Editing a minibinder against a fabid glutathione transferase

The starting design is an 80-residue minibinder that lays two helices against a glutathione transferase from fabids. Nothing here is measured in a laboratory: structures and outcomes alike are computed predictions.

Target sequence: MTDKNKVVLYGFWACPFVKSVELALKIKGIPFAYVEEDFLNKSPELLKFNPVYKKVPVLVHNERPICESAIILEYIEEVWNNNGPSLLPQDPFKRSQIRFWVDFVKNQLYDSLLLSMKTEGEAQEKAMEEVKERLKVVEEQGLKSLLAEGSPFVNGDELGYLDIGMLTILGRYKIYEEFFGMKIMEEEEIPIVFSWLNRLIEHPIAKELGAPPKEKILGLLHITRQRFLQSPVAA

Starting design: SPPNRGYAWQSKVLKKMKQIKLSKKIFETFEKAYDPDSEDGKEYLLFLISIGESLIKLFKEIGDTENAKKYEDKVKKLKQ

Co-folded model of the target and the binder:
Amino acid sequence: MTDKNKVVLYGFWACPFVKSVELALKIKGIPFAYVEEDFLNKSPELLKFNPVYKKVPVLVHNERPICESAIILEYIEEVWNNNGPSLLPQDPFKRSQIRFWVDFVKNQLYDSLLLSMKTEGEAQEKAMEEVKERLKVVEEQGLKSLLAEGSPFVNGDELGYLDIGMLTILGRYKIYEEFFGMKIMEEEEIPIVFSWLNRLIEHPIAKELGAPPKEKILGLLHITRQRFLQSPVAA
Amino acid sequence: SPPNRGYAWQSKVLKKMKQIKLSKKIFETFEKAYDPDSEDGKEYLLFLISIGESLIKLFKEIGDTENAKKYEDKVKKLKQ
């Protein structure tokens, strides 16, 4: 008989999406084993558990793999809905609104940031302006209604799905600003998002998980950008 | 507008100089810590080569042939 609660997370030290899964597991109080993957040499286990994308995070629950951080977070909420605080509201309409903005953050905001990594010159500046415009959309159309007055997080007193999603995408914004030489978080333009994100960064569980050294993240960003710029049109 | 052409070129050069400054700082940090026999050796070597090649390109773009050659030599040695 396999252990019904055997949880193993395959990860990589630099990956913020792996950190998002670690956050969710710790918020829920779910014990797990962590397996560090080698950036250069992916293990046979990883390739077996995620043959399609061949990347981390992979959550292995009782020997069954769940891939993709967003899918993993939904899985955690469904399986352990009675463990610790809920990551989503109970009301179906409120759940749909949270999922809408998570989708926006992951598919619109993050895509603009990736485009900044893939482009140079005027195209890069335009992509970064799009990041800033999409942050204004989050401020004006989402967060003003979703962030209750007096609540530190969108989920209330605890981190939830949208809080984790934003922290995943932009928790390292100061490093990204240094890397690009461009401002992302303009407090006067997006004061609610600015304050919210900095509270997310300072959350005790997020701080407990720690952050990799800034120079290692910058080095990895450099390699990643060089690879993007070397593969322009093949997409 | 014609009056802003000089300012636009100066702004582009200043942006590249900031990129050079950051990339040099990162390169020097890894160069100082690099040990080919360490657990991190392969990873640091990849960082040094990647950042060094970016620096060569940036120095060539601003016409700094002396520093472009310096980093070409550094990268060549690292690849040996």

On the binder's first helix, K15 forms a salt bridge with target E125, while L22, I26 and F30 lie against target E178, F179, E215, K216 and L218. On the second, F47, S50 and I51 follow the target helix bearing G219, H222 and I223, and K57 pairs with target E120. Each variant is made from, and compared with, the best design so far, called the parent sequence.

As a result of K15R, on the first helix, predicted affinity increases greatly. The lysine's salt bridge to target E125 gives way to arginine hydrogen bonds with target Q124 and the F180 backbone, plus packing against G181 and M182. Binder Q19 gains hydrogen bonds to the backbone of target F179 and F180, although binder S23 loses its bond to H222. Arginine's broad, donor-rich tip seems to suit this exposed backbone. K15R is carried forward.

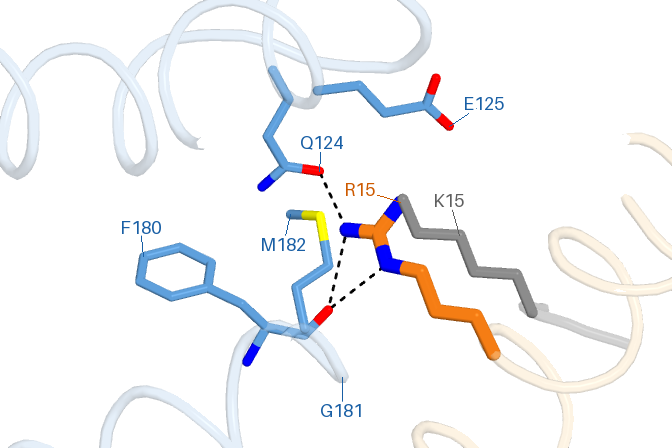
K15R is shown with the old side chain in gray, the new one in orange, and target Q124, E125, F180, G181 and M182 in blue. Here and below, any dashes link polar atoms that lie close in one sampled model; some don't hold up in repeat predictions, and the text doesn't count them.

R15F together with S54W yields a binder predicted to grip the target far less firmly than the parent sequence. The pose shifts, and F15 rests on target G121 and E125 without the arginine's hydrogen bonds. On the second helix, W54 meets target L229, whereas serine bonds to H222 and Q226. Both edits trade polar contacts for aromatic bulk, so neither can be blamed alone. Both are dropped.

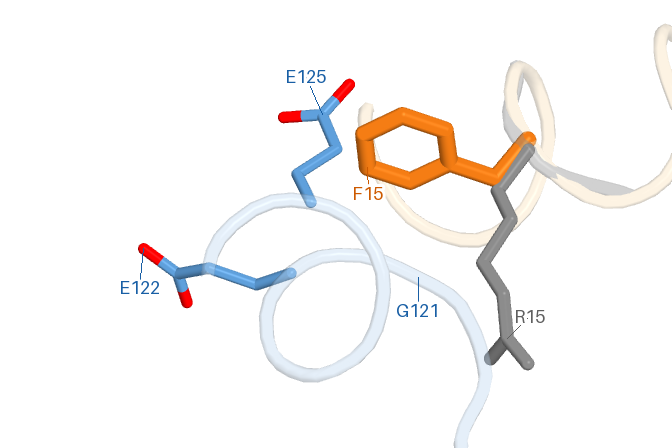
R15F is shown near target G121, E122 and E125, with the old binder laid onto the new pose.

Q19L combined with F47Q likely disfavors complex formation, by a large computed margin. In the parent sequence, Q19 bonds to the backbone of target F179 and F180, and F47 covers target K216, G219, L220 and I223. The variant cannot be placed reliably, so its contacts are unknown. Losing either the amide or the aromatic ring could be responsible, and neither edit is kept.

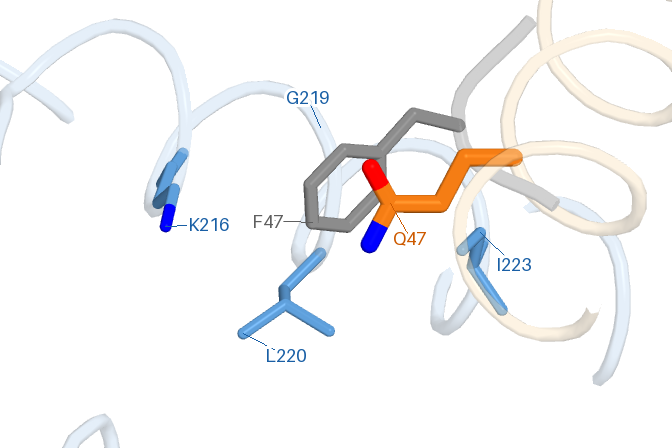
F47Q is shown with target K216, G219, L220 and I223.

If K12R is engineered into the first helix, the target is expected to find this binder a tighter partner. The lysine only grazes target E122 and E125, whereas arginine lies against E125 and forms a salt bridge with it. Binder R15 now pairs with E125 as well. The longer side chain probably reaches this acidic patch more easily. K12R joins the parent sequence.

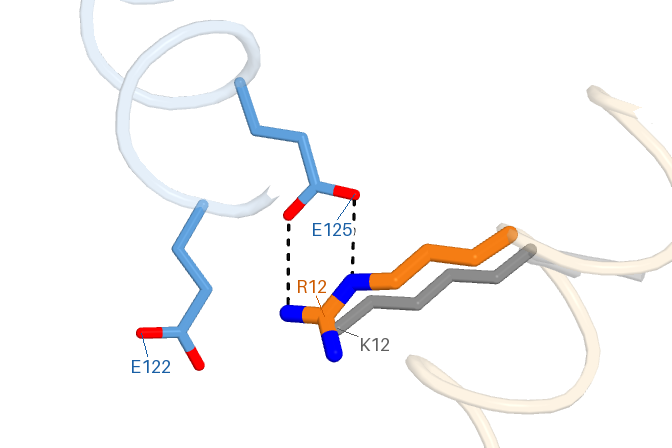
K12R is shown with target E122 and E125.

For K57R, on the second helix, predicted affinity is essentially flat. Both residues form a salt bridge with target E120, and arginine adds contact with L229 to no clear benefit. Positive charge in either form appears to serve here, and K57 stays.

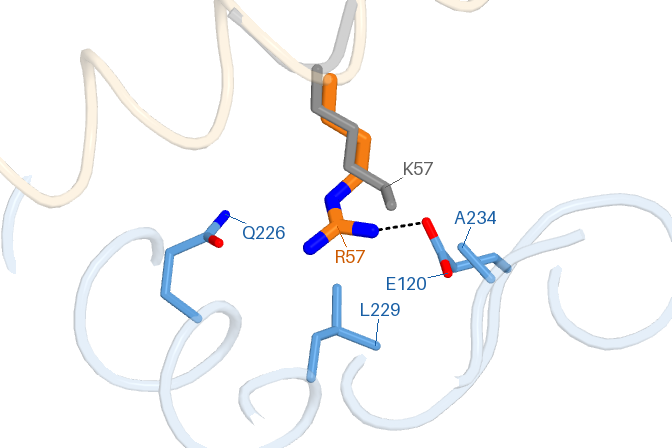
K57R is shown with target E120, Q226, L229 and A234.

With E61K in place, the binder is predicted to underperform the parent sequence. E61, on the second helix, sits near the like charge of target E120, so a reversal might seem attractive. Yet the lysine finds no lasting partner on the target. The contacts do not explain the loss, and E61 is retained.

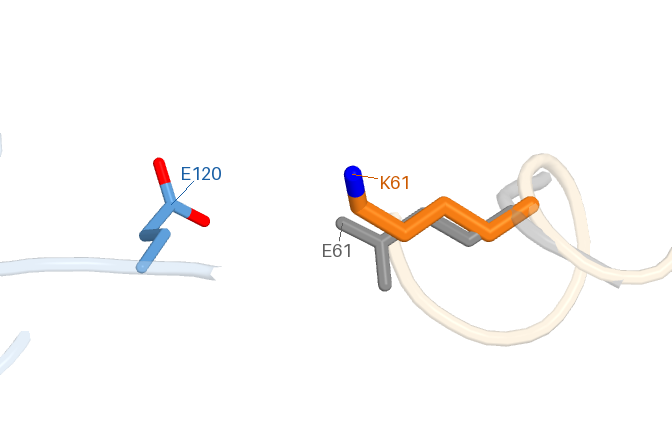
E61K is shown with target E120.

As a result of Q19Y, modelled affinity decreases. Tyrosine leans on target F179 but gives up the glutamine's hydrogen bonds to the F179 and F180 backbone, and binder R15 loses its bond to target Q124. Despite the aromatic neighbors, this site seems to call for a side chain that can bond to their backbone. Q19 stays.

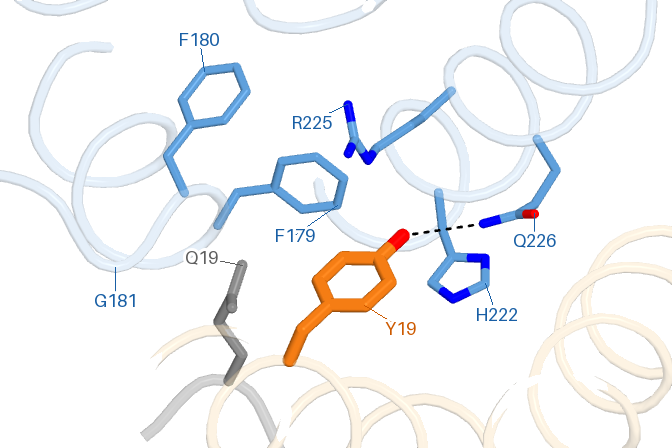
Q19Y is shown with target residues including F179, F180 and G181.

S50F yields a binder predicted to grip the target about as firmly as the parent sequence. Both side chains rest on target H222 and I223, and the ring replaces the serine's hydrogen bond to Q226 with packing against that residue. The site appears to have room for bulk without rewarding it, and the edit is not adopted.

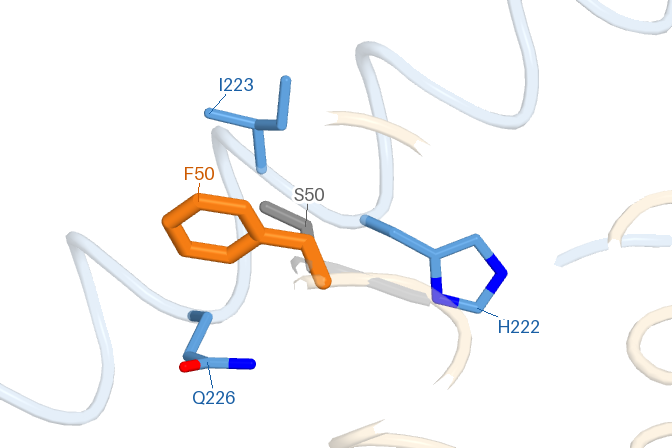
S50F is shown with target H222, I223 and Q226.

S54Q likely disfavors complex formation, according to the prediction. Serine forms a hydrogen bond with target H222, which the longer glutamine only brushes. Binder S50 also rearranges, exchanging its packing on H222 for bonds to the target backbone. Polarity alone is apparently not enough at position 54, where a short side chain seems to fit the distance. S54 remains.

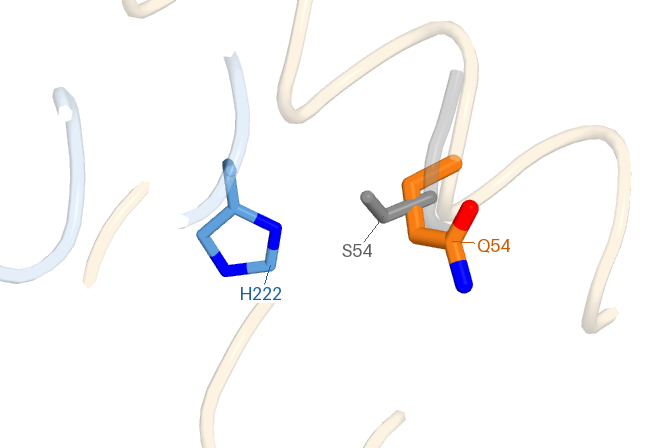
S54Q is shown with target H222.

If R15K is engineered into this binder, the target is expected to find it a far looser partner. Lysine scarcely reaches target Q124, E125, F180 and M182, all of which arginine engages, and binder Q19 loses its backbone hydrogen bonds. This reversal suggests that R12 cannot stand in for R15, and that R15 helps hold Q19 against the target in a way that charge alone does not. The arginine stays.

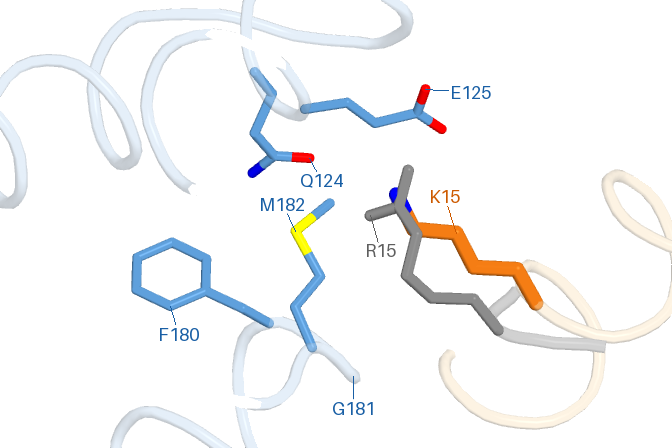
R15K is shown with target Q124, E125, F180, G181 and M182.

For I26L together with S50A, predicted affinity goes up. On the first helix, leucine keeps the isoleucine's contact with target L218 and also reaches E215. On the second, alanine still rests on target H222 and I223, and the hydrogen bond to Q226 passes from binder position 50 to S54. Binder R15 loses its bond to target Q124, and binder L22 its contact with L218. A closer fit or the helix-forming tendency of both new residues may explain the gain, but their shares cannot be separated. Both enter the parent sequence.

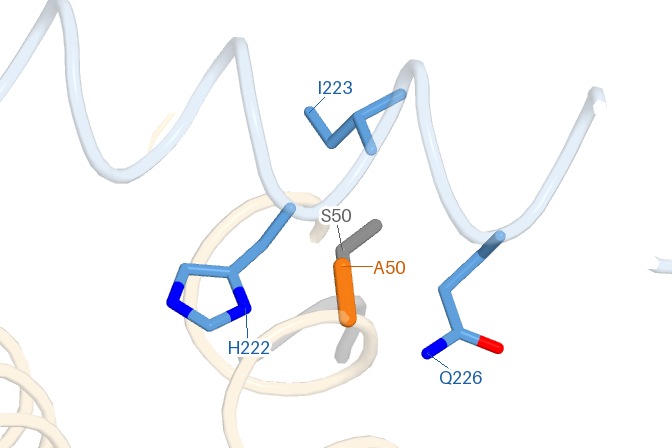
S50A is shown with target H222, I223 and Q226.

With F59Y in place, the binder roughly matches the parent sequence in predicted binding. Neither ring at this second-helix position keeps contact with the target, so the added hydroxyl presumably has nothing to offer the interface. F59 is kept.

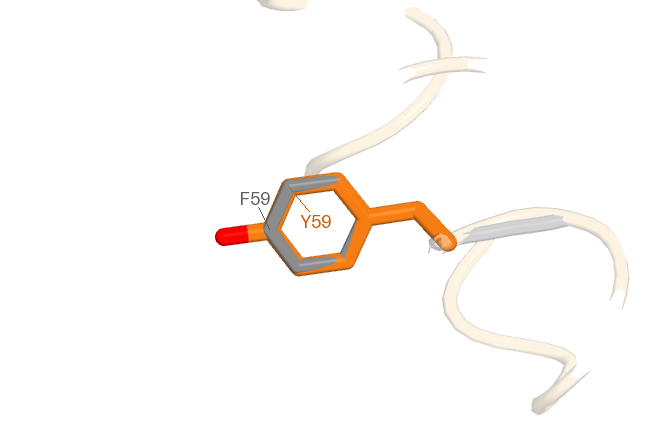
F59Y is shown with no target residue close enough to draw.

After T65L, computed affinity holds about level. The position lies on the third helix, where neither threonine nor leucine consistently touches the target. A salt bridge between binder R12 and target E122, present in the parent sequence, disappears without evident cost. The edit is left out.

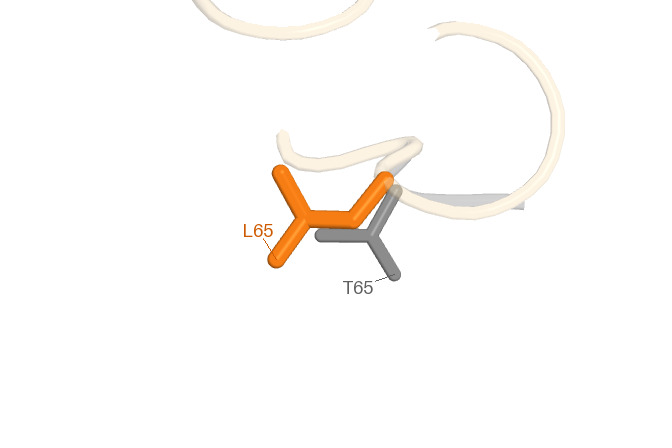
T65L is shown without target residues, as none lies nearby.

I51V yields a binder expected to hold the target about as firmly as the parent sequence. Valine is smaller by a carbon but still lies against target H222. Elsewhere, binder F30 moves from target K216 to G219, and binder R12 and L22 lose interactions with target E122 and E178, respectively. Either branched side chain seems adequate, and I51 stays.

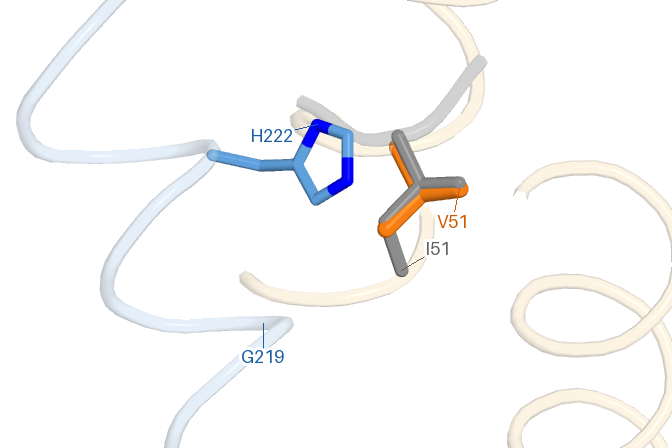
I51V is shown with target G219 and H222.

L26F combined with E53P likely disfavors complex formation, and the predicted loss is large. In the parent sequence, L26 fits against target E215 and L218, while E53 only skims target Q226 and Q230. No dependable placement emerges for the variant. Proline may disrupt the second helix, or phenylalanine may crowd its site, but the pair does not reveal which. Both are discarded.

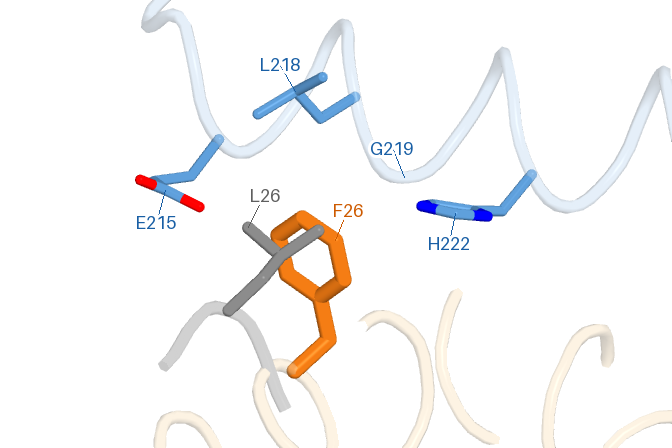
L26F is shown with target E215, L218, G219 and H222.

The best design overall carries K12R, K15R, I26L and S50A. Its interface is modelled with confidence, and it is predicted to bind far better than the starting design.

Final design: SPPNRGYAWQSRVLRKMKQIKLSKKLFETFEKAYDPDSEDGKEYLLFLIAIGESLIKLFKEIGDTENAKKYEDKVKKLKQ

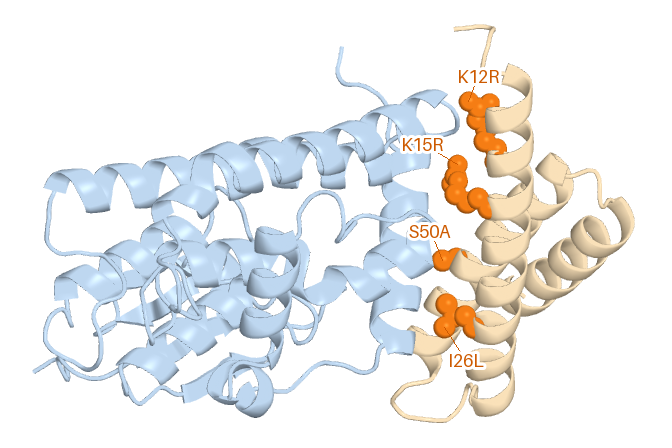
The whole final complex is shown with the target in pale blue, the binder in pale orange, and side chains that differ from the start as orange spheres.

On the binder's first helix, the predictions favor arginine at 12 facing target E122 and E125, arginine at 15 linking E125 to the F180 backbone, and glutamine at 19 bonding to the backbone of F179 and F180. Along the target helix from E215 to Q226, they favor a largely nonpolar face that includes binder L26 and A50, supported as a pair, and F47, whose role is inferred mainly from its contacts. Isoleucine or valine serves at 51, a short serine suits 54, and either lysine or arginine at 57 pairs with target E120.

The predictions argue against lysine at 15 or 61, tyrosine at 19 and glutamine at 54. Less certainly, because these edits come in pairs, they discourage aromatic bulk at 15, 26 or 54, leucine at 19, glutamine at 47 and proline at 53. Above all, they favor side chains with the reach and shape to bond to the target's acidic patch and the backbone beside it.